The starting design is a 65-residue helical minibinder that lays its first helix across a TerB family tellurite resistance protein from Bacteroidales.

Target sequence: MNGKLSYSNEDDKCYGATGMAIGLMVFNGEDMLDSMNLDANPGAIMDMRDMFYFNGNPGLSAKSAWQRIKANYGLTVAMLISNVMCRSMVLDRSSVSAEMRQRIYEVVAEEGRESCGLDDDEISRIFNQEYTVLFRVFNHTGVHGIVHDFADTFKRRRIMSRLEILEALRALSTL

Starting design: PKGYTKKELIIYNRQKARWIKIIFILQSDSEEGLAKIEKLVKEIMESDDTAEILAKIQAVADAFK

All structures and binding effects described here come from a structure prediction model, not from laboratory experiments.

At the middle of the interface, binder W19 rests against target M48, F52, Y53, T76 and M79. On one side, binder P1, Y4, Y12, Q15 and K16 gather around target D50, Y53 and F54. On the other, binder I22, I25 and L26 cover a largely nonpolar patch that includes target L5, Y7, L80 and V107. The binder's third helix reaches target N41 and G43 through F64. Each candidate is made from, and compared with, the best design so far, called the template. Changes always refer to binder residues.

The first candidate is Y12L/D29R. Binder Y12 lies against target D50, Y53 and F54 and hydrogen-bonds to D50, while the binder's loop residue D29 hydrogen-bonds to target S6. Predicted binding is reduced, and no reliable pose emerges. Leucine lacks both the ring and the hydroxyl, and arginine reverses a charge, so either change could be responsible.

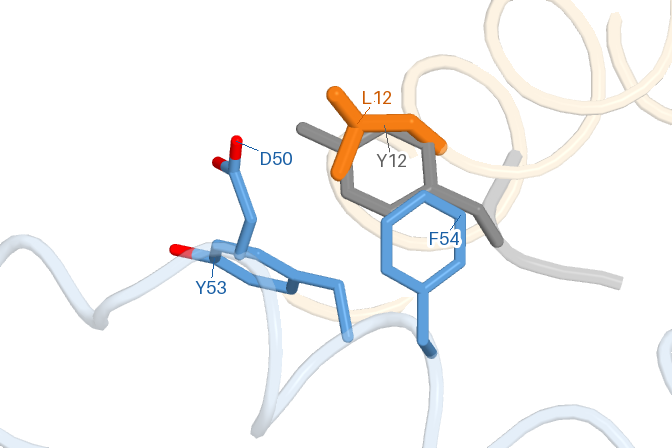
Y12L beside target D50, Y53 and F54, with the old side chain gray, the new one orange and target residues blue. Here and below, any dashes link polar atoms that lie close in one sampled model; the text follows the consensus of the predictions, so the two can differ.

E8D/R18K alters two charged residues of the first helix: E8 touches target P58, and R18 touches target S115. Predicted binding is greatly reduced, with the binder's placement left uncertain. Both charges are preserved, which suggests that reach or shape matters at one or both positions.

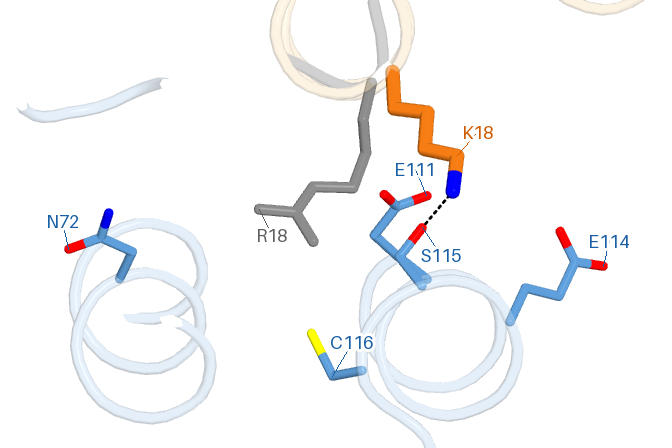
R18K with target N72, E111, E114, S115 and C116.

P1F replaces the binder's first residue, which sits against target D50 and F54. This single change reduces predicted binding. There is no dependable pose to inspect, but the compact proline may fit this edge better than a large aromatic ring.

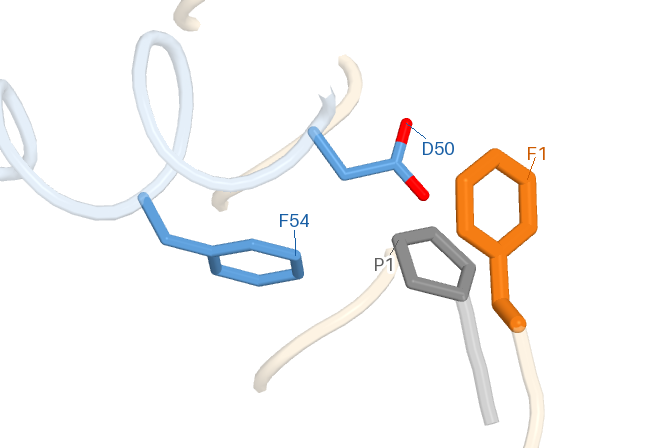
P1F next to target D50 and F54.

P1L puts an aliphatic side chain at that same contact with target D50 and F54. Again predicted binding is reduced and the pose is unsettled. Two different hydrophobic replacements have now fared alike, hinting that proline's small size or constrained backbone is the useful property.

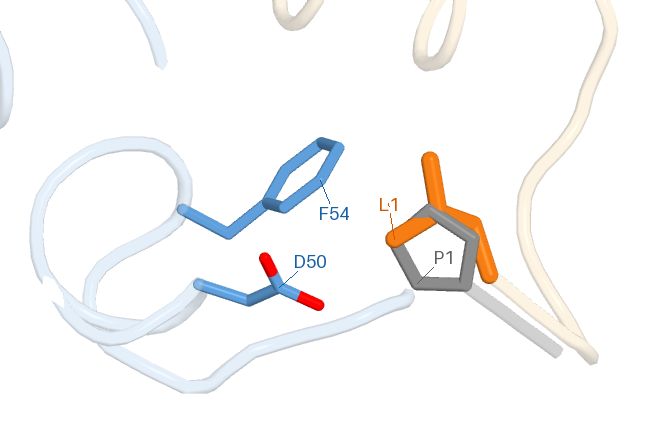
P1L next to target D50 and F54.

In Y4W/I25K, the original tyrosine contacts target F54, and the isoleucine contacts target L5 and V107. The pair reduces predicted binding and yields no trustworthy arrangement. A lysine charge beside nonpolar side chains is a plausible cost, although the bulkier tryptophan may also contribute.

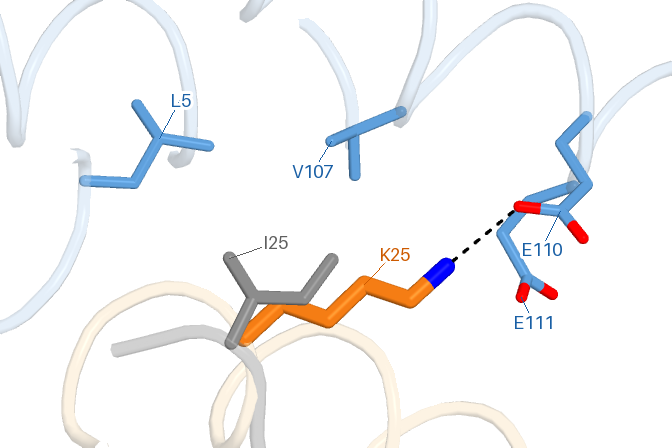
I25K among target L5, V107, E110 and E111.

E8Q/W19F changes the glutamate beside target P58 and the tryptophan lying against target M48, F52, Y53, T76 and M79. Predicted binding is reduced, and the new contacts cannot be read with confidence. Phenylalanine probably fills this broad hydrophobic site less completely, but its effect cannot be separated from that of E8Q.

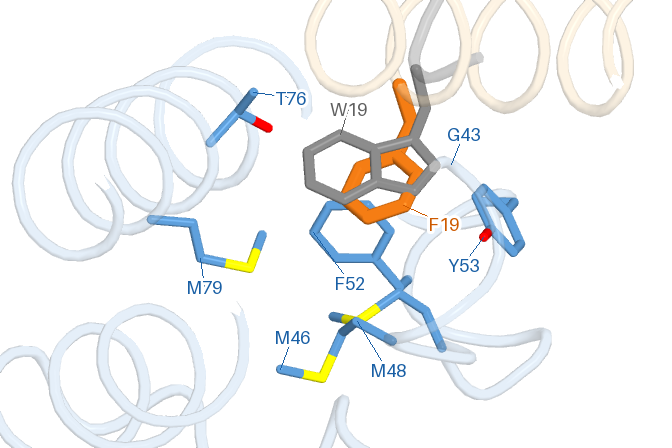
W19F with target M48, F52, Y53, T76 and M79 among its neighbours.

Y12F/D29N revisits the binder residues that hydrogen-bond to target D50 and S6, respectively. Here predicted binding is greatly reduced, without a well-defined pose. Keeping the aromatic ring is not enough in this pairing; the tyrosine hydroxyl, the aspartate charge or both may help hold this template in place.

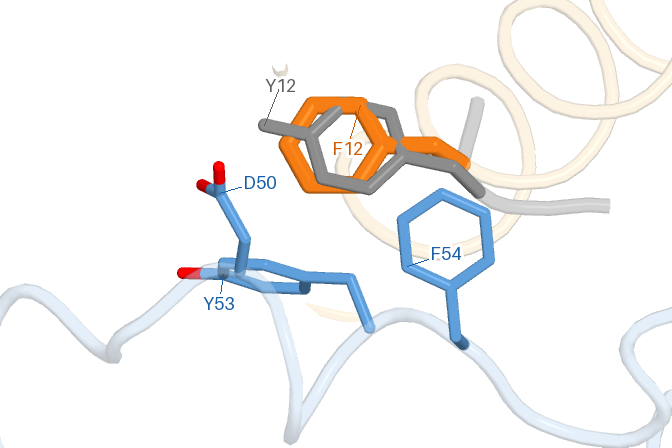
Y12F facing target D50, Y53 and F54.

I23W enlarges a residue of the first helix whose only contact is target G43. Predicted binding is improved, and this candidate becomes the template. The tryptophan still touches target G43 and also reaches M20, M79 and L80. Nearby, binder I25 gains contact with target L80 and a backbone hydrogen bond to target S6. The large indole, one helical turn from binder W19, appears to fill hydrophobic space that isoleucine could not reach.

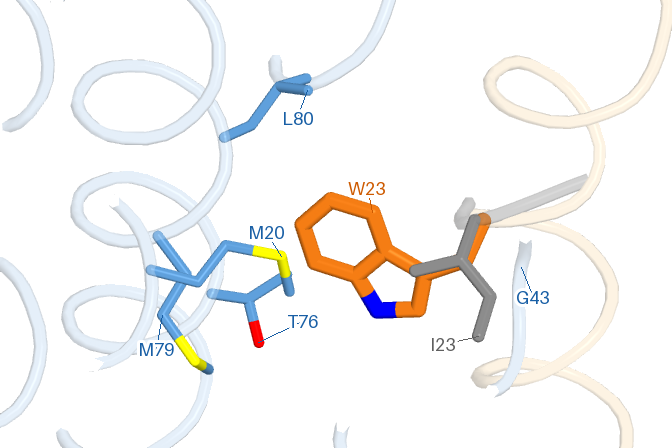
I23W with target M20, G43, T76, M79 and L80.

On this template, L26N/Q27R changes the end of the first helix. Binder L26 touches target Y7 and shares a backbone hydrogen bond with it, while binder Q27 rests on target P42. The result is sharply reduced predicted binding and no credible pose. A polar amide and a positive charge may be poorly suited to the nonpolar surface around target Y7 and L80.

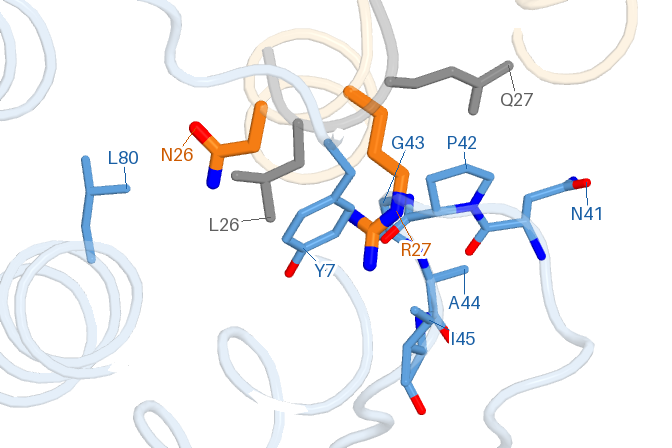
L26N/Q27R laid onto the template's pose, near target Y7, P42 and L80.

E8Q/D29H removes two negative charges. In the template, binder E8 touches target F54 and P58, and binder D29 forms a salt bridge with target K4 and a hydrogen bond with target S6. Predicted binding is reduced. Q8 keeps only target P58, H29 makes no lasting contact, and binder R18 loses a hydrogen bond to the backbone of target S115. Losing the aspartate's polar interactions is a likely cause, though it is not isolated here.

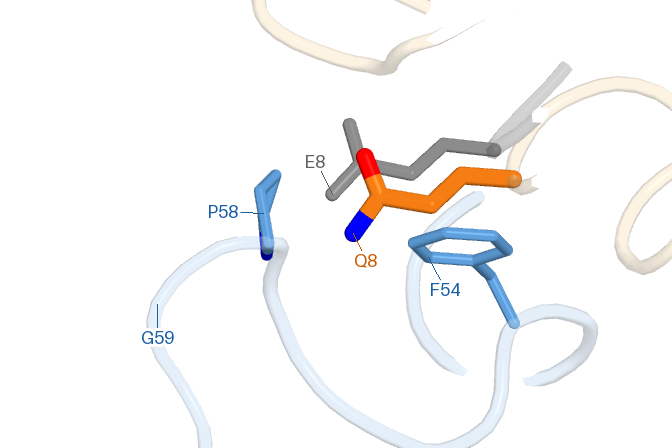
E8Q near target F54, P58 and G59.

E8S/L26Y shortens the residue against target F54 and P58 and enlarges the one against target Y7. Together they greatly reduce predicted binding, leaving the pose in doubt. Serine may be too short to maintain the contacts, or tyrosine may bring unwelcome bulk and a hydroxyl to a nonpolar patch.

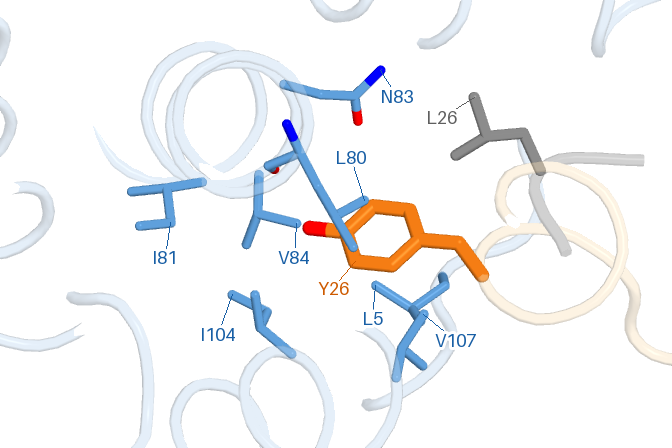
L26Y laid onto the template's pose, near target L5, L80, N83 and V107.

Next comes Y12Q/K21N. Binder Y12 still hydrogen-bonds to target D50 and lies against Y53 and F54, while binder K21 forms a salt bridge with target E111. Predicted binding is strongly reduced, and the binder finds no convincing position. Amides can form hydrogen bonds, but they supply neither an aromatic face nor a charge, and either loss could matter.

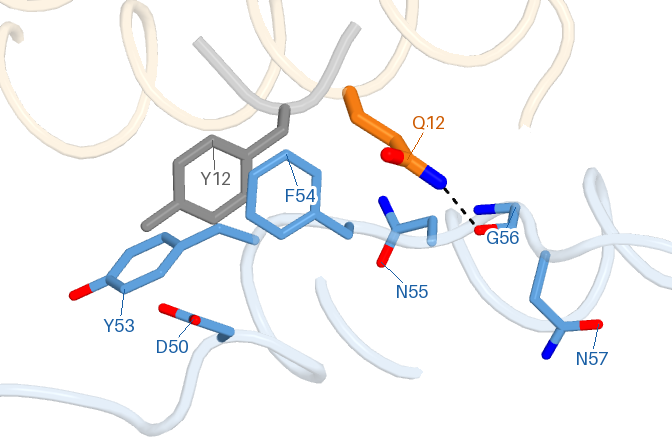
Y12Q with target D50 and the stretch from Y53 to N57.

E8D/L26F again alters the binder's contacts with target F54 and P58 at one end and target Y7 at the other. This candidate shows reduced predicted binding. F26 keeps the backbone bond and touches target L5, Y7, L80 and N83, but D8 lets go of target P58. Binder Q15 loses contact with target N55, and binder R18 and I25 lose hydrogen bonds to the backbones of target S115 and S6. Broader packing at one position seems not to repay the losses along the helix.

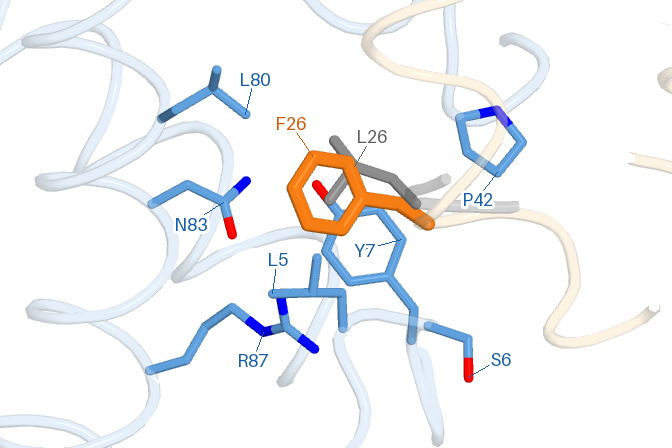
L26F with target L5, Y7, L80 and N83 among the surrounding residues.

I25A/Q27F trims one side chain and makes another aromatic. Binder I25 touches target L5, L80 and V107 and has a backbone bond to target S6; binder Q27 touches target P42. Predicted binding is improved, so both changes join I23W in the template.

The pose shifts. A25 has no persistent contact, while F27 lies against target Y7, L80 and N83 and forms a backbone hydrogen bond with Y7. Binder L26 takes over much of the isoleucine's role, meeting target S6, L80 and V107. Farther away, binder Y4, I11 and Q15 gain contacts with target D50, N57 and G56, respectively, while some others lapse, including binder P1 with target F54. The phenylalanine may anchor this arrangement while alanine makes room for it, but neither change is tested alone.

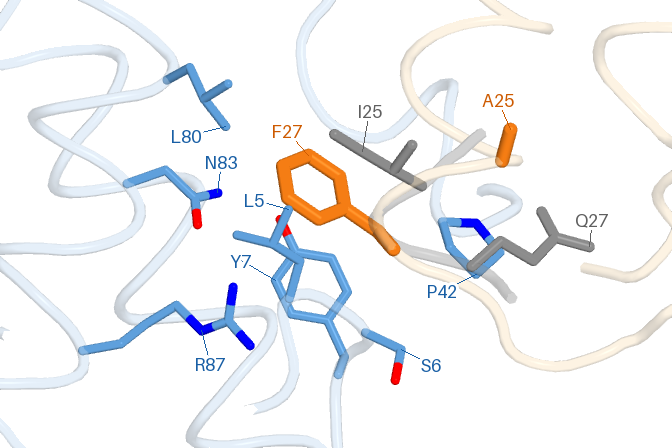
I25A/Q27F near target L5, S6, Y7, P42, L80 and N83.

F24M/F64L replaces two phenylalanines near target N41 and P42: F24 rests against them, whereas F64 only grazes them. Predicted binding is greatly reduced, and no firm pose results. Given its closer contact, the ring at binder position 24 may be the greater loss, though either ring could also support the binder's own fold.

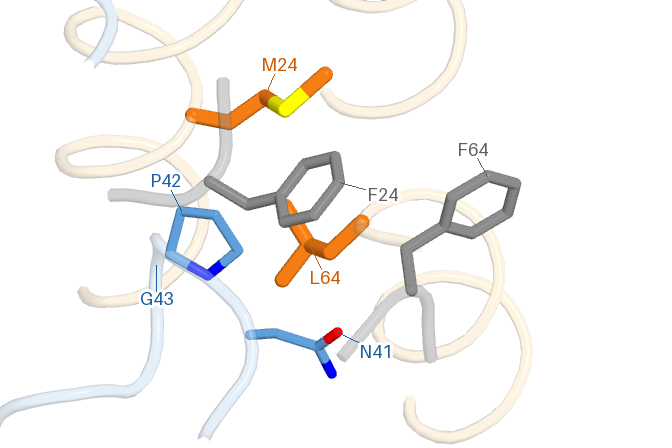
F24M/F64L beside target N41, P42 and G43.

In L26A/K65N, the leucine covers target L80 and V107 and has a backbone bond to target S6, and the terminal lysine brushes target D39, A40 and N41. The changes reduce predicted binding. A26 retains the backbone bond but loses the packing, while N65 touches target A40 and hydrogen-bonds to the backbone of target N41. A new polar contact at the rim apparently does not make up for the lost hydrophobic cover.

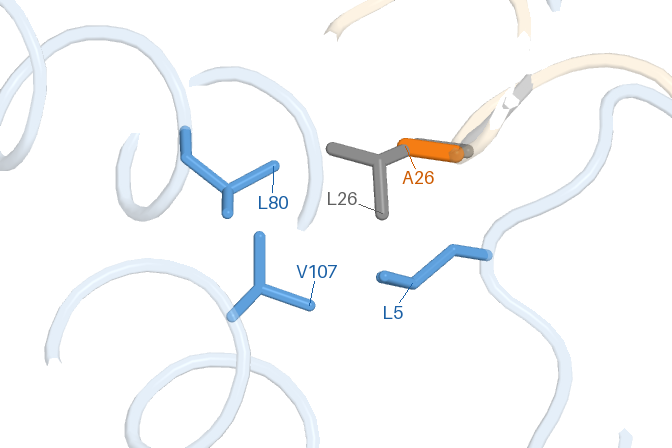
L26A opposite target L5, L80 and V107.

Q58E/F64H changes the third helix, where Q58 has no regular partner on the target and F64 lightly touches target N41 and P42. Predicted binding is improved, and both changes are kept. E58 only skims target N41, and H64 makes no sustained contact. Elsewhere, binder A61 now touches target N41, binder D62 hydrogen-bonds to it, and binder I22 meets target E111. Binder I20, W23 and F24 lose contacts with target A44, G43 and N41, respectively. The new side chains' own contacts do not explain the gain, which may come from the third helix settling differently against the target loop.

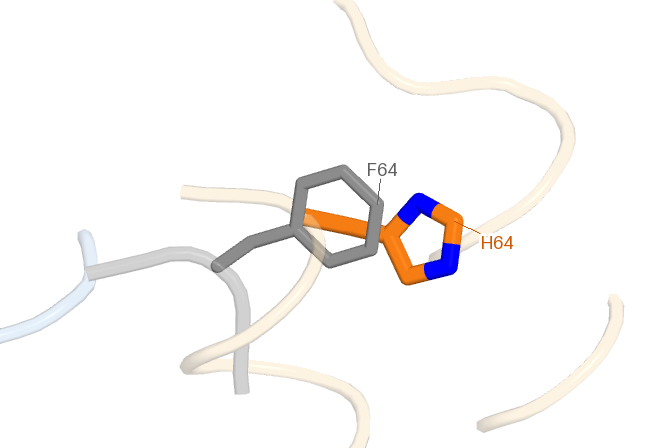
F64H, with no target residue close enough to be drawn.

The best design overall is I23W/I25A/Q27F/Q58E/F64H. Its predicted binding is greatly improved over the start, and its interface is modelled with confidence.

Final design: PKGYTKKELIIYNRQKARWIKIWFALFSDSEEGLAKIEKLVKEIMESDDTAEILAKIEAVADAHK

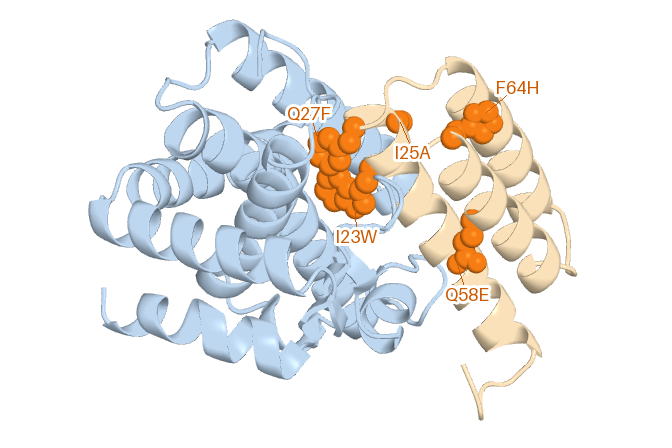
The whole final complex, with the target pale blue, the binder pale orange and the side chains that differ from the start as orange spheres.

For this target, the predictions favor a helix with large hydrophobic side chains at its centre: binder W19 against target M48, F52, Y53 and M79, and binder W23 against target M20, T76, M79 and L80. Tryptophan at position 23 is the only gain traced to a single change. At the helix end, they favor binder L26 and F27, which together cover target Y7, L80, N83 and V107 while their backbones hydrogen-bond to target S6 and Y7. A small residue suffices at binder position 25 when paired with F27.

Around that core, the favored design keeps a compact P1 at target D50, aromatic Y4 and Y12 at target F54, and aromatic F24 at target P42. Polar side chains line the edges: binder K16 pairs with target D47, binder R18 with target E111 and S115, binder D29 with target S6, and binder D62 with target N41.

The predictions argue against larger hydrophobic residues at binder position 1. With less certainty, because the evidence comes from paired changes, they also discourage shrinking W19, replacing Y12, F24 or L26, putting positive charge at positions 25 or 27, and making even conservative swaps at E8, R18 or D29.